Biochemist: The most distinctive residue of this site is a lone tryptophan on the target, in a short loop between a helix and a strand. The target is a glyoxalase from Enterobacteriaceae, and the binder is a nanobody, numbered here sequentially along its chain.

Target sequence: MAVTAGVQHIGLAVSKLEESAAFFTNILGWEEVKRREDYPAIFVRDDALTITLWKTQTDEPITFNRKTNVGLHHLALRVENKVDLFRLVDLLKANQIEIEFEPTLIREGPSMHMMCYEPSGIRIEFYYPG

Starting nanobody, our first baseline: QVQLVESGGGLVQAGGSLRLSCAASGYTFSIKKVGWFRQAPGKEREGVAAMIVGSNFLLYADSVKGRFTISRDKGKNTVYLQMDSLKPEDTATYYCAAGNRLKGFFNFDQWGQGTQVTVSS

A model of the two together, with the target as the first chain:
Amino acid sequence: MAVTAGVQHIGLAVSKLEESAAFFTNILGWEEVKRREDYPAIFVRDDALTITLWKTQTDEPITFNRKTNVGLHHLALRVENKVDLFRLVDLLKANQIEIEFEPTLIREGPSMHMMCYEPSGIRIEFYYPG
Amino acid sequence: QVQLVESGGGLVQAGGSLRLSCAASGYTFSIKKVGWFRQAPGKEREGVAAMIVGSNFLLYADSVKGRFTISRDKGKNTVYLQMDSLKPEDTATYYCAAGNRLKGFFNFDQWGQGTQVTVSS
Repeated sequence: MAVTAGVQHIGLAVSKLEESAAFFTNILGWEEVKRREDYPAIFVRDDALTITLWKTQTDEPITFNRKTNVGLHHLALRVENKVDLFRLVDLLKANQIEIEFEPTLIREGPSMHMMCYEPSGIRIEFYYPG
Repeated sequence: QVQLVESGGGLVQAGGSLRLSCAASGYTFSIKKVGWFRQAPGKEREGVAAMIVGSNFLLYADSVKGRFTISRDKGKNTVYLQMDSLKPEDTATYYCAAGNRLKGFFNFDQWGQGTQVTVSS
């Protein structure tokens, strides 16, 4: 038995706030649900998960680096339809998103995944469980 | 409950243009995405275009990219499909669709009755 019941939201510090928000809304088909002018911040969601995007507070932010910085190694988002996983490749390419690797089987399958970097450099995985 | 009514179908020569309209009525504030599908006789219904009401997300089938444009009139609860450079292969019954969930690019819950588009060579 666990005392927690899943993820309420995930907060990400981003250097390119508008571009990172557009990654979710214009490529992944999420909706923008809130803006804070003062931080600034943009909140986006799909049907299940809210991601809160917070602009870094310096002109020279430390870049995302999973090998040197304690924090996020990657964020995995579920894609429940294999056809949509491959459609997503085309959408990412059309928007000049850096793809680390295109869809491939996890071990013997049936799960597949792919990896990319959103505009602020955060590592995003798309995972099809099969 | 949402009702969707398509209009604007008809007969057009290859290379021509046609604009389909879809009027939505009823419980429309629950709609999160809208789209167009088509079905030729003896074939499976296929997604043609989709958009999300609350974002700039647009998706087109490869076969129609650059020729078709989905759009929405915010004030009239009306969705459009502008079809340019029409080909005989575009001949089909075209359906307007709406969904109250974001999940799945072409996963929709409500459908219109359809409007026939026929492209002659």

Structural biologist: That tryptophan is Trp30, with Gly29 before it and Glu31 and Glu32 after it. Every structure here is modelled, and every verdict on binding comes from a computed judgement of the interface, not a measurement.

Biochemist: Take CDR3 first. Does combining L102I and F106I leave the binder's affinity intact?

Structural biologist: No, predicted affinity drops sharply, so the baseline stays as it is. In the baseline, Leu102 packs against the target's Trp30, Glu31 and Asp46, and its backbone hydrogen-bonds to Asp47. Phe106 packs on the target's Arg87. The model finds no dependable placement for either isoleucine. Isoleucine is as greasy as leucine, so lost hydrophobicity at 102 is an unlikely cause, and the pair can't be separated here.

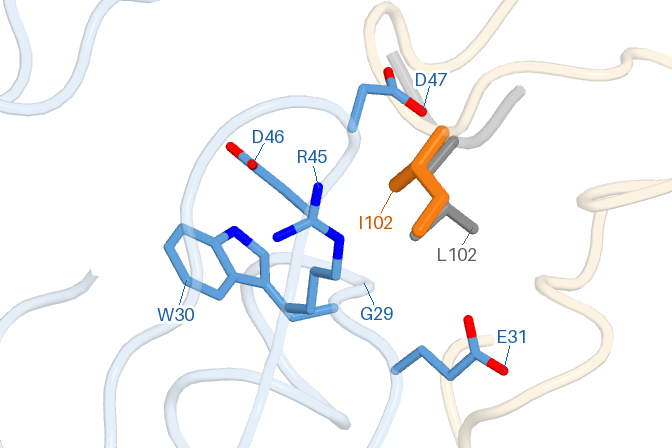
Close-up of L102I near target residues Trp30, Glu31, Asp46 and Asp47, with the old side chain gray, the new one orange and the target's residues blue. Only one of the repeated predictions is pictured each time, with dashes for its possible hydrogen bonds; the discussion ignores those that don't recur across predictions.

Biochemist: Would an L102N variant bind better or worse than the baseline?

Structural biologist: Much worse, according to the prediction, and the baseline is kept. The same leucine contacts are at stake, and Asn102 has no reliable pose to replace them. Asparagine is polar, so it is probably a poor substitute for a side chain that packs against Trp30. This mutation is alone, so the loss belongs to position 102.

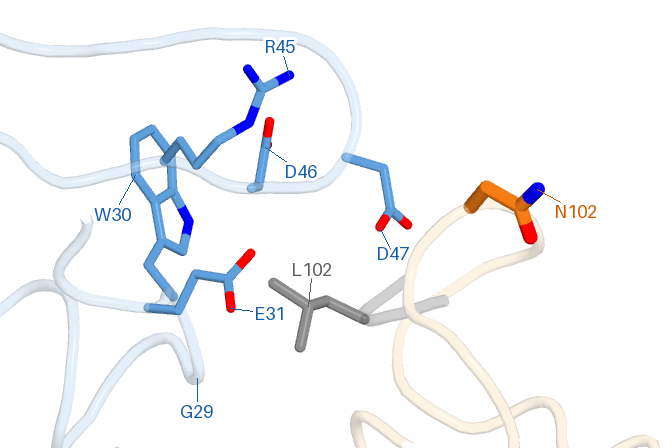
Close-up of L102N, laid onto the earlier design's pose, with target residues Trp30, Glu31, Asp46 and Asp47.

Biochemist: Next door in CDR3, is the K103P variant worth synthesizing if my goal is tighter binding?

Structural biologist: No, it is expected to bind far worse, and it is set aside. Lys103 has a backbone hydrogen bond to the target's Asp47, and its side chain packs on Glu80 and forms a salt bridge with it. Pro103 still packs on both acids but loses the hydrogen bond and the salt bridge. Elsewhere, the binder's Lys32 gains a salt bridge with Asp47 and Arg101 gains one with Glu80, while Leu102 trades Trp30 for Asp47. Those gains evidently don't compensate; losing the backbone bond is a plausible reason.

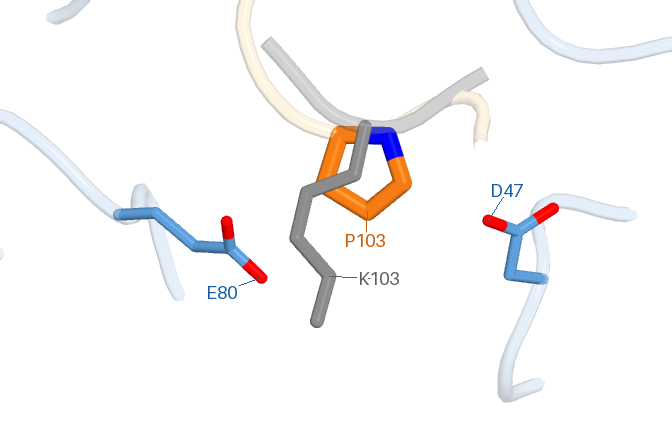
Close-up of K103P beside target residues Asp47 and Glu80.

Biochemist: Over to CDR2. If the G54R variant were made, would it lose grip on the target?

Structural biologist: No, its grip is predicted to tighten, and G54R becomes part of the baseline. Gly54 only comes near the target's Glu31 and Glu32. Arg54 packs on Glu31 and forms a salt bridge with it. A positive side chain facing a negative one likely accounts for the gain.

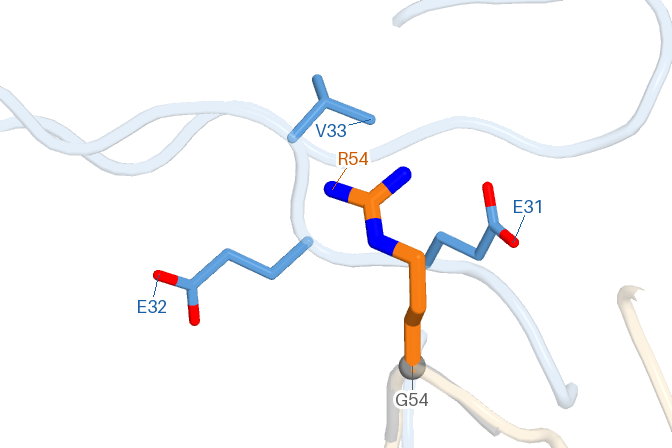
Close-up of G54R near target residues Glu31, Glu32 and Val33.

Biochemist: True or false: relative to this Arg54 baseline, F57S, also in CDR2, favors binding to the target.

Structural biologist: False; it is predicted to disfavor binding strongly, and it isn't carried forward. Phe57 packs on the target's Ile27 and Gly29, whereas Ser57 has no trustworthy pose. Serine is small and polar, so it probably can't replace the phenylalanine's hydrophobic surface.

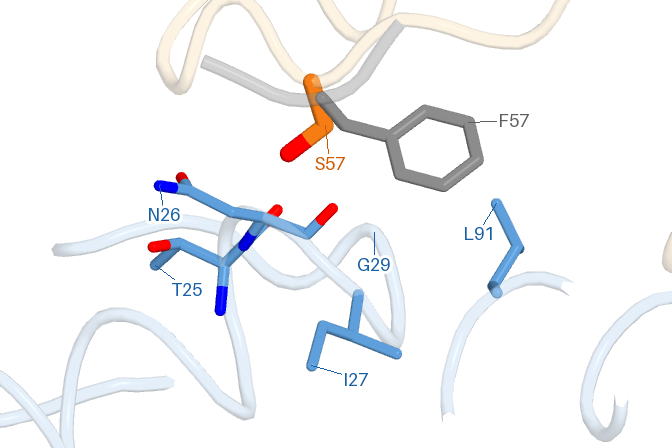
Close-up of F57S, laid onto the earlier design's pose, with target residues Asn26, Ile27, Gly29 and Leu91.

Biochemist: Does pairing R54K in CDR2 with F105N in CDR3 leave affinity intact?

Structural biologist: No, the computed affinity falls steeply, and the baseline is unchanged. Arg54 brings its salt bridge to Glu31. Phe105 packs on the target's Asp84, Arg87 and Leu91, with a backbone hydrogen bond to Asp84. Neither new residue is placed with any confidence. Lysine keeps the positive charge while asparagine gives up an aromatic ring, but this variant alone can't divide the blame.

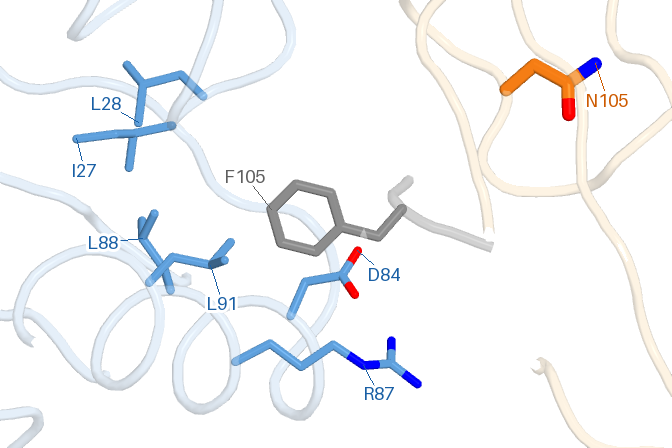
Close-up of F105N, laid onto the earlier design's pose, with target residues Asp84, Arg87, Leu88 and Leu91.

Biochemist: Would a variant with I52G in CDR2 and K103S in CDR3 bind better or worse than the baseline?

Structural biologist: Better, by prediction, and both mutations are carried forward. Ile52 packs on the target's Gly29, and Gly52 gives that contact up. In the Arg54 baseline, Lys103 packs on Glu80 and has its backbone bond to Asp47, but no steady salt bridge. Ser103 keeps the backbone bond and adds a hydrogen bond to Glu80. That bond may help, though the two mutations aren't tested apart.

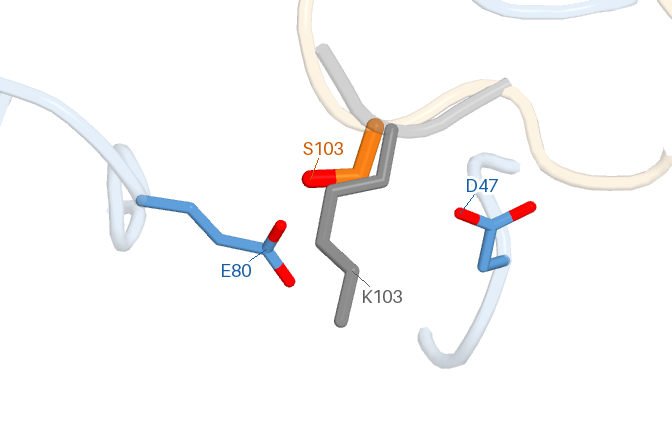
Close-up of K103S beside target residues Asp47 and Glu80.

Biochemist: With Gly52, Arg54 and Ser103 now in the baseline, is a variant with F29S in CDR1 and N100E in CDR3 worth synthesizing for tighter binding?

Structural biologist: Probably not; predicted binding looks unchanged, so the baseline stands. Neither position has a steady target contact before or after the change, which fits the flat result.

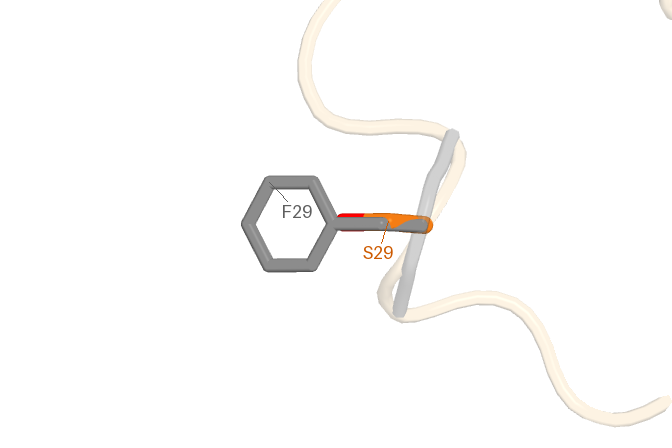
Close-up of F29S, with no target residue close enough to be drawn.

Biochemist: If the G104R variant were made, in CDR3, would it lose grip?

Structural biologist: Yes, its grip is predicted to loosen, and Gly104 is retained. Gly104 merely skirts the target's Asn81 and Asp84. Arg104 packs on Glu80, and Ser103 gains a hydrogen bond to Asp47. The contacts look richer, so they don't explain the loss.

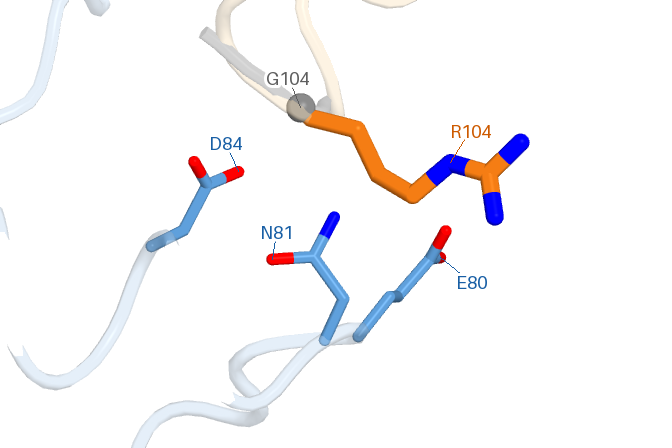
Close-up of G104R near target residues Glu80, Asn81 and Asp84.

Biochemist: True or false: V34M in CDR1 together with N100E in CDR3 favors binding.

Structural biologist: False; binding is predicted to be about the same, and neither mutation is adopted. Both positions lack a steady target contact, whichever residue they carry.

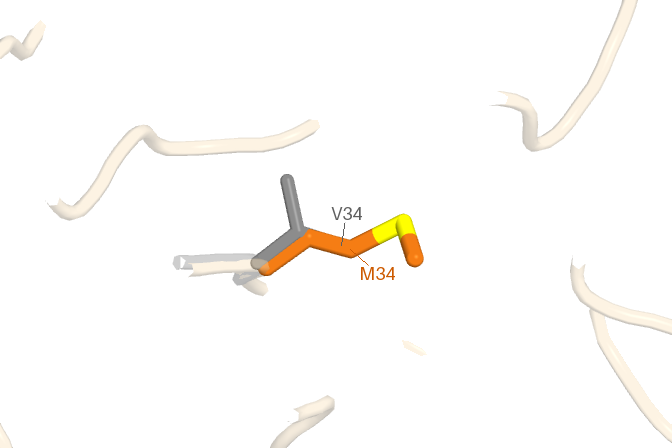
Close-up of V34M, with no target residue close enough to be drawn.

Biochemist: Does the double variant R54S and S103G leave affinity intact?

Structural biologist: No, modelled affinity drops, and the baseline keeps both residues. Ser54 loses the packing and salt bridge with Glu31, leaving only a glancing approach. Gly103 keeps the backbone bond to Asp47 but loses the hydrogen bond to Glu80. Serine has no charge and glycine no side chain, so either loss could contribute; their shares are unknown.

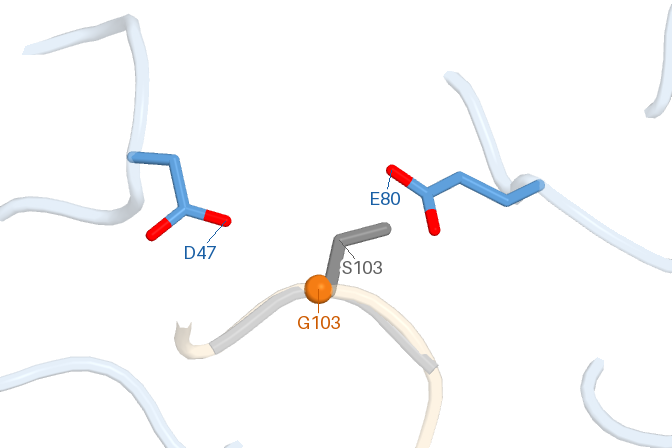
Close-up of S103G beside target residues Asp47 and Glu80.

Biochemist: Would F105N by itself bind better or worse than the baseline?

Structural biologist: Far worse, the prediction says, so Phe105 stays. The phenylalanine's packing on Asp84, Arg87 and Leu91 has no confident replacement in Asn105. Losing a large aromatic side chain is the likely reason. It also shows that F105N is enough to sink the earlier pairing with R54K, whose own effect remains unknown.

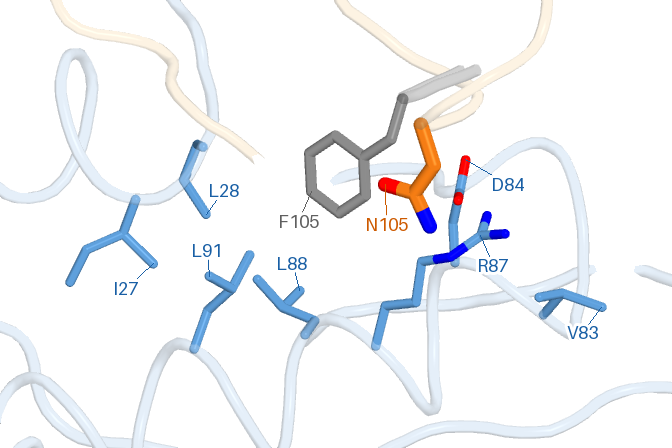
Close-up of F105N, laid onto the earlier design's pose, with target residues Val83, Asp84, Arg87 and Leu91.

Biochemist: And V34M by itself: worth synthesizing for tighter binding?

Structural biologist: Probably not; predicted binding is essentially unchanged, and Val34 remains. Neither valine nor methionine reaches the target steadily here.

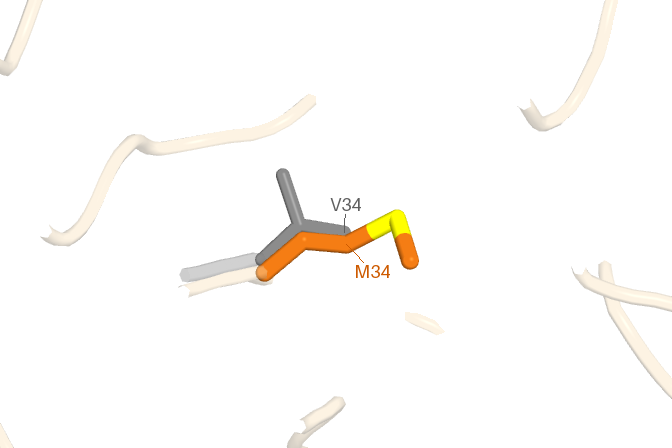
Close-up of V34M as a single mutation, with no target residue close enough to be drawn.

Biochemist: If F29S were made alone, would the binder lose grip?

Structural biologist: No, its grip is predicted to stay about the same, and Phe29 is kept. This phenylalanine has no steady target contact to lose, unlike Phe57 or Phe105.

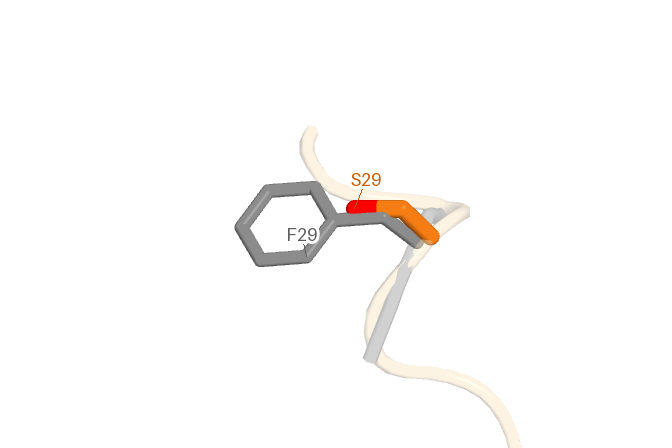
Close-up of F29S as a single mutation, with no target residue close enough to be drawn.

Biochemist: True or false: L59M in CDR2 plus L102M in CDR3 favors binding.

Structural biologist: False; the pair is predicted to disfavor binding, and both leucines stay. Leu59 packs on the target's Leu91, and Met59 adds Arg87. Met102 keeps the backbone bond to Asp47 and packs on Trp30, Glu31, Asp46 and Asp47. Asn56 also gains a hydrogen bond to Asn26, while Phe57 loses Ile27. With more contacts gained than lost, the contacts don't clearly explain the result.

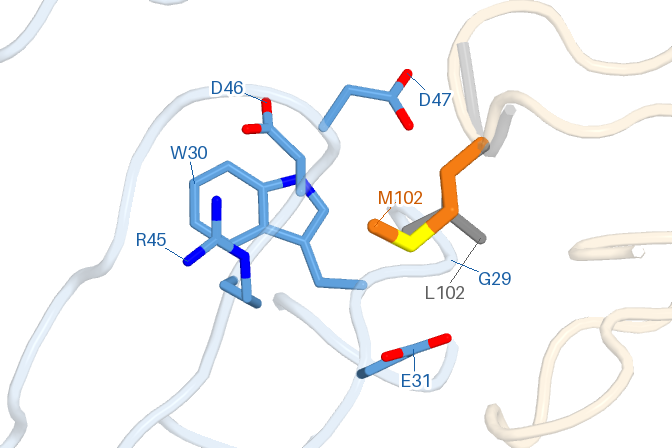
Close-up of L102M near target residues Trp30, Glu31, Asp46 and Asp47.

Biochemist: Does combining R54E and N56H, both in CDR2, leave affinity intact?

Structural biologist: No, predicted affinity drops, and the baseline holds. Glu54 still packs on Glu31 but loses the salt bridge. His56 packs on Asn26, which Asn56 only grazes, and Phe57 loses Ile27. Two negative charges side by side are a likely liability, though N56H can't be cleared.

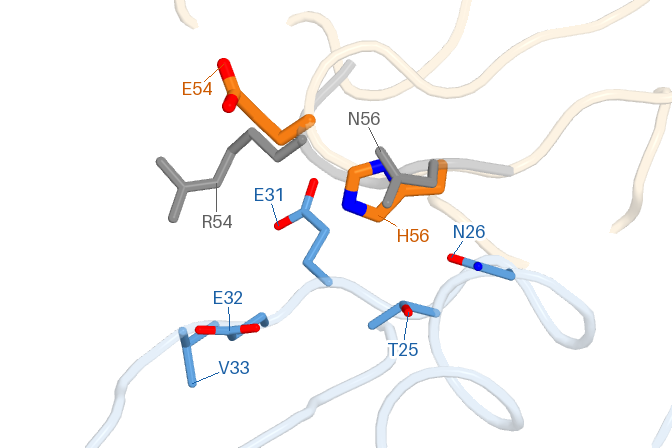
Close-up of R54E and N56H near target residues Asn26, Glu31 and Glu32.

Biochemist: So which design is the overall best?

Structural biologist: The one carrying I52G, G54R and K103S, predicted to bind far better than the starting nanobody, with only moderate confidence in its modelled interface.

Final sequence: QVQLVESGGGLVQAGGSLRLSCAASGYTFSIKKVGWFRQAPGKEREGVAAMGVRSNFLLYADSVKGRFTISRDKGKNTVYLQMDSLKPEDTATYYCAAGNRLSGFFNFDQWGQGTQVTVSS

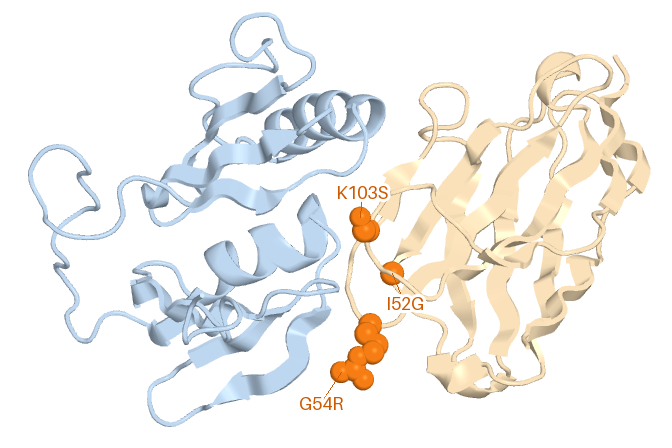
The whole final complex, target pale blue and binder pale orange, with the side chains that differ from the start as orange spheres.

Biochemist: What does this target want from a binder, then?

Structural biologist: The predictions favor hydrophobic anchors plus charge matching. Phe57 against Ile27 and Gly29, and Phe105 against Asp84, Arg87 and Leu91, should stay large and aromatic; a small polar residue at either is predicted to be very costly. Leu102 is best left alone: asparagine fails by itself, while isoleucine and methionine appear only in losing pairs. Leu59 on Leu91 and Phe106 on Arg87 look worth keeping, on similarly paired evidence.

Near the target's acids, positive charge suits the site. Arg54 and Lys32 both form salt bridges with Glu31, and Arg101 does so with Asp47 and Glu80. Avoid a negative residue at 54, with the caveat that glutamate is tested only alongside N56H. Charge isn't welcome everywhere, though: arginine at 104 is predicted to hurt.

Position 103 favors a residue that keeps the backbone bond to Asp47, with serine also reaching Glu80. Avoid proline there; glycine is doubtful. Gly52 is acceptable alongside Ser103, but its own contribution is unknown. Positions 29 and 34 are predicted to be neutral to the changes tried, and 100 appears so too, so they offer little leverage on binding.